Designing a nanobody against a bacterial DinB family protein

The target is a bacterial DinB family protein: MENAFLSDISEILHRDVEALMNEVHLISEENLWKSHPGIINSAGTIAYHLCGNLRYFIGEVLGNDGYVRDKIKEFEPQYFTKEILIQEIRDTQLSVRNALMKITPQQLLNPMPDTPPQHKGRSIQFFLIQLSCHLSRHTGQLNYLRRILENK

The starting nanobody, numbered sequentially like the target, is: QVQLQESGGGLVQAGGSLRLSCAASRSLSTFAFMNWYRQPPGMQRELVATIYPSGSTNYADSVKGRFTISRDRARNTVYLQMNSLKPEDTGVYYCNAVEVISSFGDLEEYWGQGTQVTVSS

Computed backbone of the complex, before any changes:
Amino acid sequence: MENAFLSDISEILHRDVEALMNEVHLISEENLWKSHPGIINSAGTIAYHLCGNLRYFIGEVLGNDGYVRDKIKEFEPQYFTKEILIQEIRDTQLSVRNALMKITPQQLLNPMPDTPPQHKGRSIQFFLIQLSCHLSRHTGQLNYLRRILENK
Amino acid sequence: QVQLQESGGGLVQAGGSLRLSCAASRSLSTFAFMNWYRQPPGMQRELVATIYPSGSTNYADSVKGRFTISRDRARNTVYLQMNSLKPEDTGVYYCNAVEVISSFGDLEEYWGQGTQVTVSS
């Protein structure tokens, strides 16, 4: 990968998926799917949603890896063990890495296929930035939720 | 948009029962999940119960075993059966629905107007 943007976004996405995985390592099984007053999603739901989001937009849409997403199911507690959820995150990391290795610098300015209406017509480059922001934002939410739940 | 209309509140003695209803203006299948909240007098709104598309449910510890959330998909209605009511269950009960509004996974919440439940000792 010799394009500066592709190199940088790949590094940032890898770093932040690692941060997500670490958050799931740190939370107890008891608190993984626990509700907290005023917070609509559990820690497990946040992590699973991020997996579905990245696997769909990068793995399937950009990388054509065959991932089938159910975005409504992402917001229902799955009650996975930590081991299973960490494996979902590892699978997500591999999916993202493999898809990004296929992207050429010329493709970055092409319109992103299959976008939310508010992003219609935006480039692949723009959407990769949006995905990294989304990952980091939700991982930060998970970090604070974990600290609240574990500090009892 | 989405309209949620609660009904079934009222005055009941401790130990009694009430059933709340929430009629939605759209198919329940369009929501990621639906909730009942309550707001006790002078307190913040708190989550009471959740129902998911699978039929799976969750409850606040304070109501577990006494309250049951359920639904009638044909009538686009969610229910809260409240048994063994206590004075601390007094409050305004709100129906809430959460929709996934984008492929990005953004959520939008819809709220009913609320129905008063008063449990006398």

All structures and binding outcomes here come from prediction rather than measurement.

What happens when the nanobody's Tyr52 goes to His in CDR2 and Ser103 to Arg in CDR3? Predicted affinity falls sharply. Tyr52 packs against the target's Glu76 and Pro77, while Ser103 touches Phe57 and makes a backbone hydrogen bond with Arg69. The mutant cannot be placed reliably on the target, so the cause is unclear, and the starting design remains the running best.

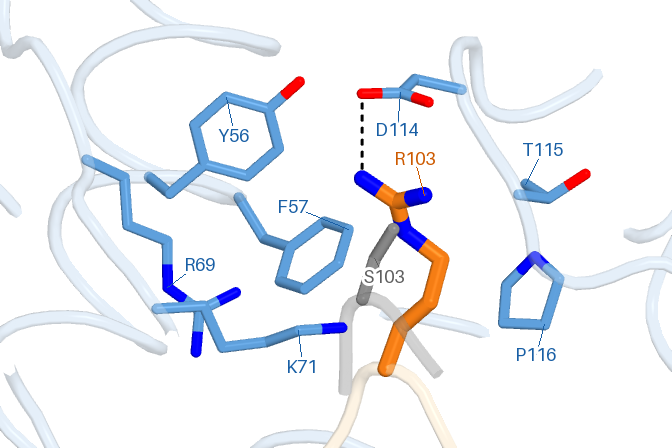
Ser103 to Arg is shown near the target's Phe57, Arg69 and Lys71, with the old side chain gray, the new one orange and target residues blue. In every panel, a dashed line is a polar contact in that particular model; the text counts only contacts that most of the models share.

How do Ser54 to His in CDR2 and Val100 to Ile in CDR3 fare? They are predicted to weaken binding. His54 gives up serine's hydrogen bond to the target's Glu76 and rests against Lys73, and the binder's Pro53 gains contact with Ile72. Ile100 meets the target's Lys71, Ile72 and Phe75, just as valine does. The lost bond may matter, but the mutations cannot be separated.

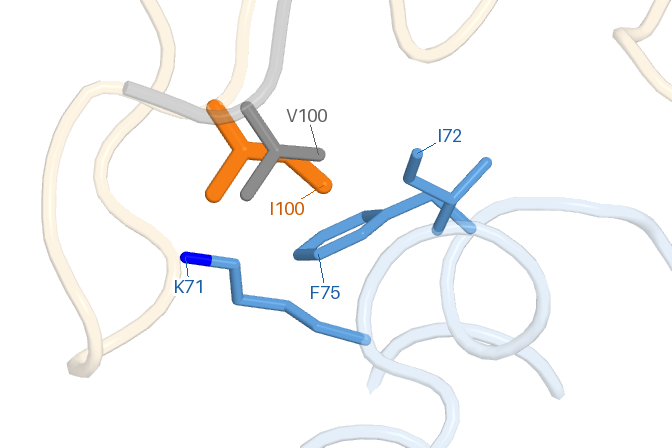
Val100 to Ile is shown with the target's Lys71, Ile72 and Phe75.

What about Phe33 to Met in CDR1, with Pro53 to Ala and Ser54 to Tyr in CDR2? Computed binding goes up, making this mutant the running best. Met33 keeps the contact with the target's Ile40, and Ala53, like proline, only grazes Ile72 and Glu76. Tyr54 hydrogen-bonds to the target's Asp70, lies against Lys73 and holds Glu76 through a backbone bond. A ring tipped with a hydroxyl suits a lysine's hydrocarbon stem beside an acid, though the gain belongs to the trio.

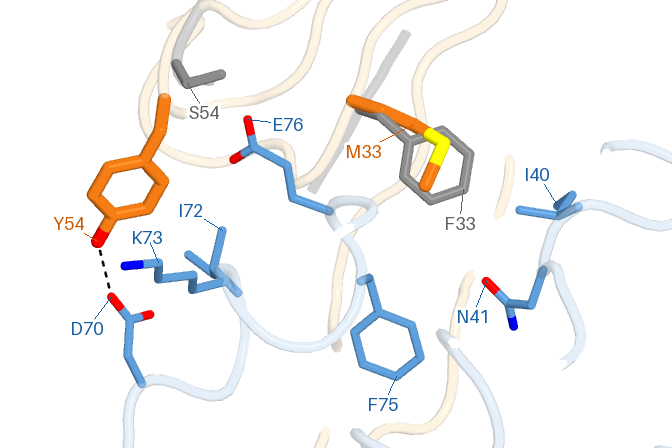
Ser54 to Tyr and Phe33 to Met are shown with the target's Ile40, Asp70, Lys73 and Glu76.

What comes of Phe31 to Trp and Ala32 to Leu in CDR1, plus Ser103 to Tyr? The mutant is predicted to bind far worse. Trp31 loses a faint contact with the target's Ile72, while Leu32 and the binder's Tyr54 now pack against that residue, and Leu32 also against Phe75. Tyr103 keeps the target's Phe57 and reaches Thr115, Pro116 and Phe127, but loses the backbone bond to Arg69. The added bulk may fit poorly despite the extra contacts.

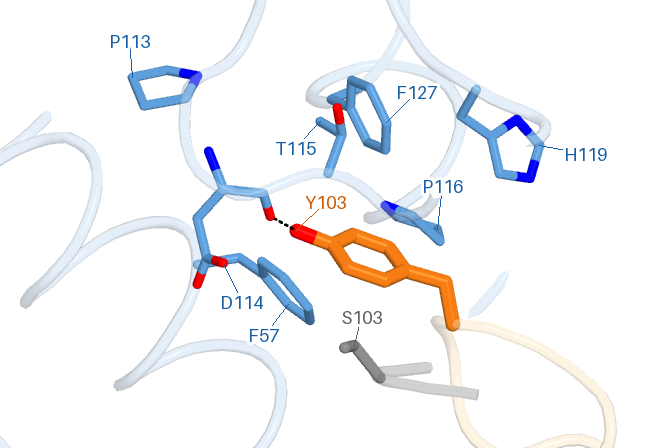
Ser103 to Tyr is shown among the target's Phe57, Thr115, Pro116 and Phe127.

Do Gly55 to His in CDR2 and Phe104 to Leu in CDR3 make a difference? Predicted affinity stays about level, and neither is kept. Position 55 only brushes the target's Glu76 either way. Leu104 retains backbone bonds to the target's His49 and His134 and packing with Phe57, Pro116 and Phe127, but no longer packs against Gln130, Leu131 or His134. This largely hydrophobic pocket seems to tolerate a smaller nonpolar occupant.

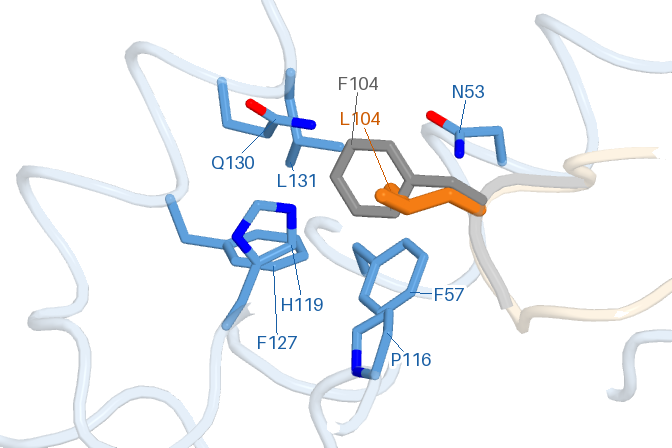
Phe104 to Leu is shown with the target's Phe57, Pro116, Phe127, Gln130 and Leu131.

What does Ala32 to Pro do alone? Computed binding is essentially unchanged, so alanine stays. Proline's compact ring packs against the target's Ile72 and Phe75, which alanine hardly reaches, but that closer fit brings no clear benefit here.

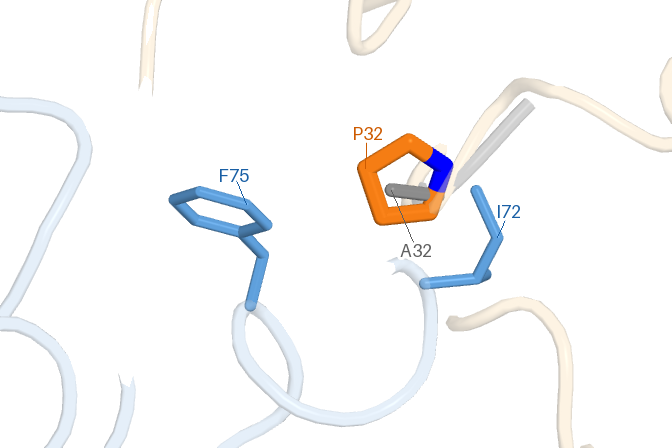
Ala32 to Pro is shown beside the target's Ile72 and Phe75.

How does a mutant combining Phe31 to Trp, Tyr54 to Glu and Ser103 to Asn behave? Its predicted affinity drops steeply. No dependable complex emerges, so there are no new contacts to inspect. Glutamate would replace tyrosine's ring with a negative charge near the target's Asp70 and Glu76, a plausible repulsion, but either other mutation could contribute.

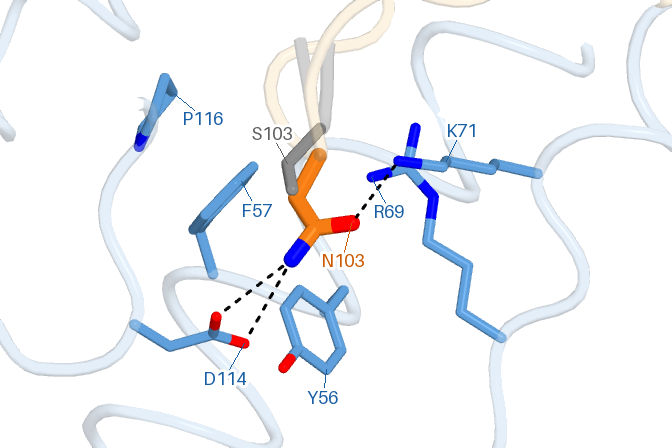
Ser103 to Asn is shown near the target's Phe57, Arg69 and Lys71.

What if Tyr54 goes to Arg, a positive charge near those acids? This is expected to hurt binding. Arg54 forms a salt bridge with the target's Asp70, packs against Lys73 and Glu76, and keeps the backbone bond to Glu76. The contacts alone do not explain the result. Perhaps the neighboring lysine repels arginine, or tyrosine's rigid ring packs more effectively.

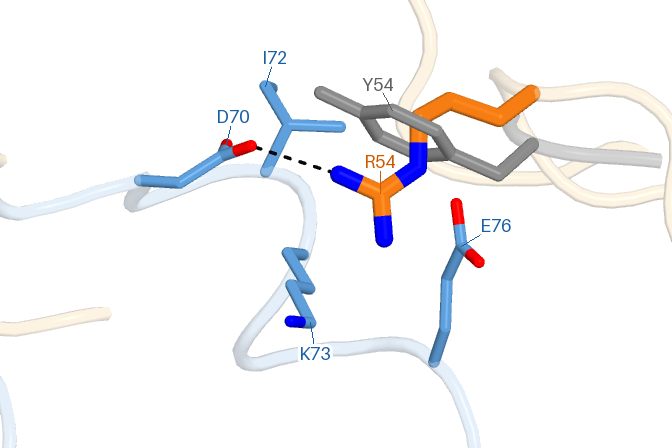
Tyr54 to Arg is shown with the target's Asp70, Lys73 and Glu76.

What happens when Ala32 to Pro is paired with Val100 to Leu? The pair is predicted to strengthen binding and joins the running best. Pro32 again packs against the target's Ile72 and Phe75. Leu100 has valine's partners, Lys71, Ile72 and Phe75, and the binder's Ser103 gains a hydrogen bond to Lys71. Since proline alone changed little, leucine appears to supply the gain, by itself or together with proline, perhaps by filling this greasy patch more fully.

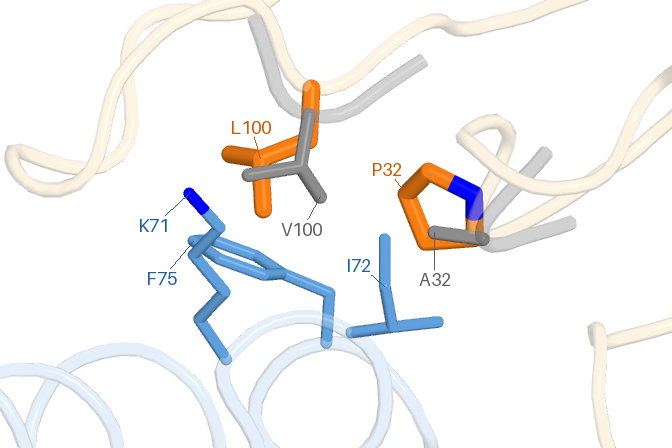
Val100 to Leu and Ala32 to Pro are shown against the target's Lys71, Ile72 and Phe75.

Does Ser56 to Thr, one added methyl group in CDR2, matter? Predicted affinity rises, and the mutation is carried forward. Thr56 keeps serine's hydrogen bond to the target's Glu76, adds a backbone bond to it, and packs against Glu76, Pro77 and Tyr79. The binder's Ala53 also gains a backbone bond to Glu76, and Tyr54 settles against Ile72 and Glu76. The methyl probably seats the whole loop more snugly while the hydroxyl goes on bonding.

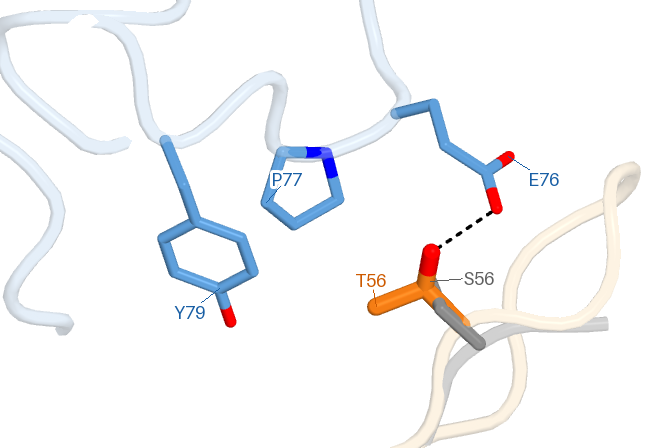
Ser56 to Thr is shown with the target's Glu76, Pro77 and Tyr79.

How does Pro32 to Met fare? Computed binding goes down a long way. Met32 still touches the target's Phe75 but loses Ile72, and the binder's Gly55 and Thr56 lose their backbone bonds to Glu76, with Thr56 no longer packing against it. Given that alanine and proline are both tolerated, a long side chain here may push the neighboring CDR2 out of position.

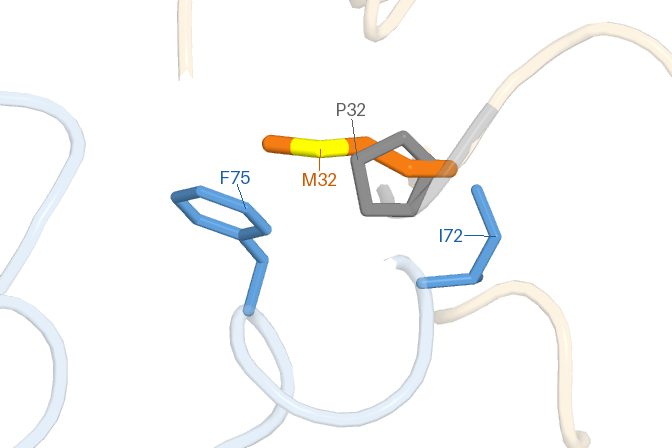
Pro32 to Met is shown beside the target's Ile72 and Phe75.

What about Thr30 to Val and Phe31 to Ile in CDR1? The mutant is predicted to bind worse. Both original residues only skim the target's Ile72; Val30 still does, while Ile31 has no stable contact. Such small differences hardly explain the outcome, which may instead reflect the loop's own shape.

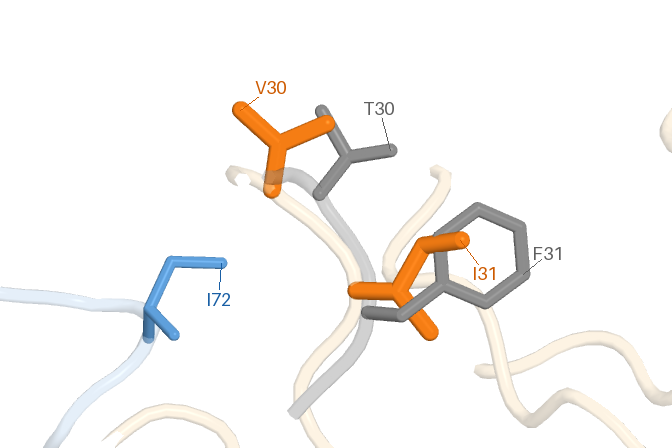
Thr30 to Val and Phe31 to Ile are shown near the target's Ile72.

What follows from Ser29 to Phe and Thr30 to Ile in CDR1, with Thr56 to Tyr? Predicted affinity falls heavily. The new CDR1 residues lose their slight contact with the target's Ile72. Tyr56 packs against the target's Pro77 and Tyr79 but abandons Glu76. The binder's Ala53 and Gly55 lose their backbone bonds to Glu76 too, and Tyr54 slips off Ile72. Tyrosine may be too large for threonine's place, though it is not tested alone.

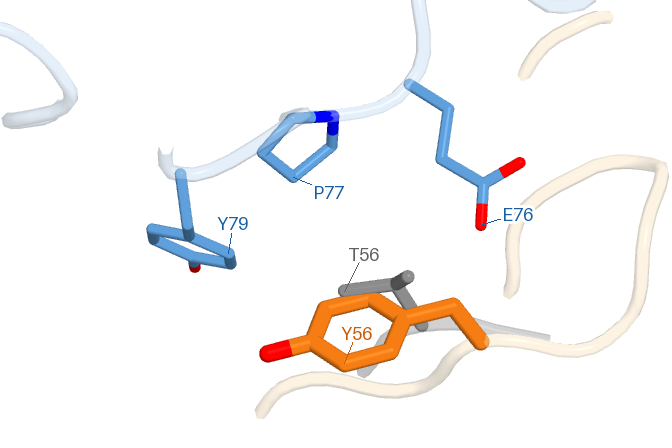
Thr56 to Tyr is shown with the target's Glu76, Pro77 and Tyr79.

Does Ser102 to Gly in CDR3 change anything? Computed binding holds roughly steady, and serine stays. Ser102 lightly touches the target's Lys71 and Gln118, whereas glycine makes a backbone bond to Lys71. Meanwhile the binder's Ser103 loses its bond to Lys71 and Phe104 its backbone bond to His49, so gains and losses may cancel.

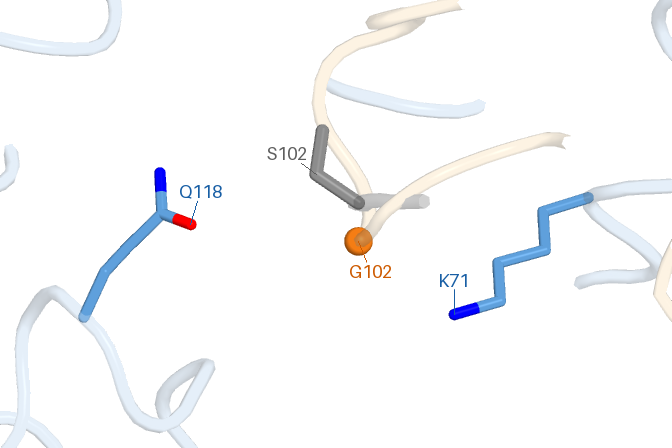
Ser102 to Gly is shown near the target's Lys71 and Gln118.

How do Leu100 to Ile and Phe104 to Tyr work together? They are predicted to weaken binding greatly. Ile100 keeps leucine's partners. Tyr104 stays in the pocket and reaches the target's His119, but stops packing against Asn53 and Phe57. In the binder's CDR2, Ala53 and Gly55 lose their backbone bonds to Glu76, and Thr56 leaves Pro77. The added hydroxyl may sit badly in the pocket, or isoleucine's branching may shift the fit.

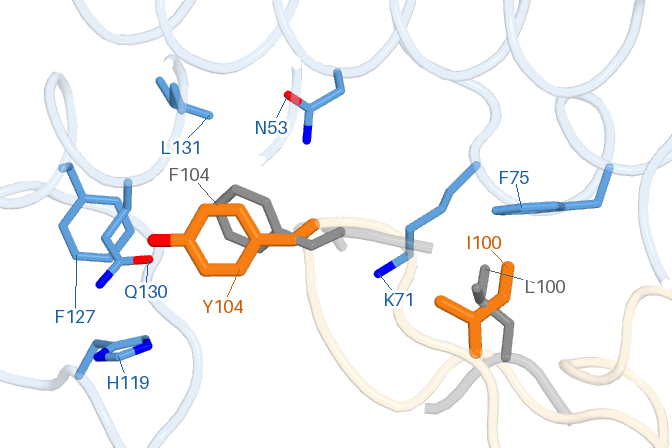
Phe104 to Tyr and Leu100 to Ile are shown with the target's Asn53, Lys71, Phe75, His119 and Phe127.

What if Pro32 goes to Ala, Tyr54 to Ser and Leu100 to Val, restoring their starting residues? The mutant is expected to bind much worse. Ala32 barely reaches the target's Ile72 and Phe75, and Val100 loses Ile72. Ser54 bonds to Glu76 but gives up Asp70, Ile72 and Lys73, while the binder's Ala53, Gly55 and Thr56 lose backbone bonds to Glu76. Together, the larger residues seem to clasp Ile72 and steady CDR2.

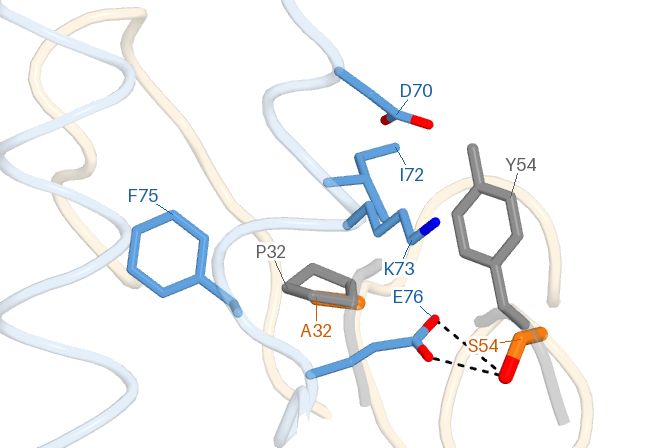
Tyr54 to Ser and Pro32 to Ala are shown with the target's Asp70, Ile72, Lys73, Phe75 and Glu76.

The best design overall carries Ala32 to Pro, Phe33 to Met, Pro53 to Ala, Ser54 to Tyr, Ser56 to Thr and Val100 to Leu. It has a confidently modelled interface and is predicted to bind far better than the start.

Its sequence is: QVQLQESGGGLVQAGGSLRLSCAASRSLSTFPMMNWYRQPPGMQRELVATIYAYGTTNYADSVKGRFTISRDRARNTVYLQMNSLKPEDTGVYYCNAVELISSFGDLEEYWGQGTQVTVSS

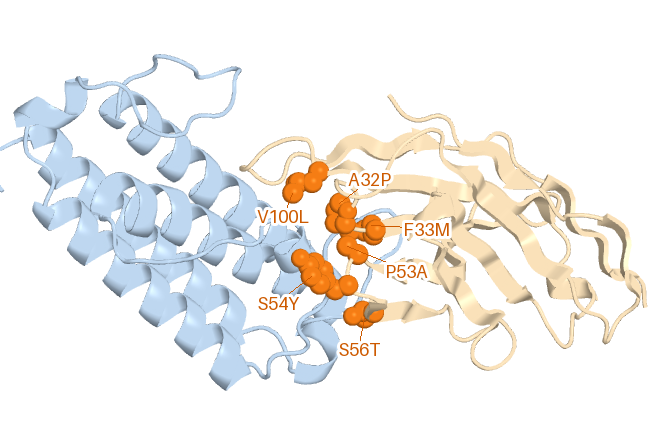
The whole final complex is shown with the target pale blue, the binder pale orange and side chains that differ from the start as orange spheres.

The predictions favor a binder that covers the target's helical Ile72 and Phe75 with a compact proline at 32 and leucine at 100. In CDR2, they favor tyrosine at 54, spanning the target's Asp70 and Lys73, and threonine at 56, with backbone bonds from positions 53 to 56 gripping the target's loop residue Glu76. The binder's Tyr52 and Asn58 extend this hold to Pro77 and Tyr79, while Met33, Leu107 and Glu109 rest on the target's Ile40. In CDR3, the favored pattern is a small serine at 103 and a nonpolar residue at 104, phenylalanine or possibly leucine, in the pocket around the target's Phe57 and Phe127.

The clearest things to avoid are methionine at 32 and arginine at 54, each predicted to hurt binding on its own. Substitutions at 29 to 31, larger residues at 103, isoleucine at 100 and tyrosine at 56 or 104 also look unfavorable, though they appear only in combinations.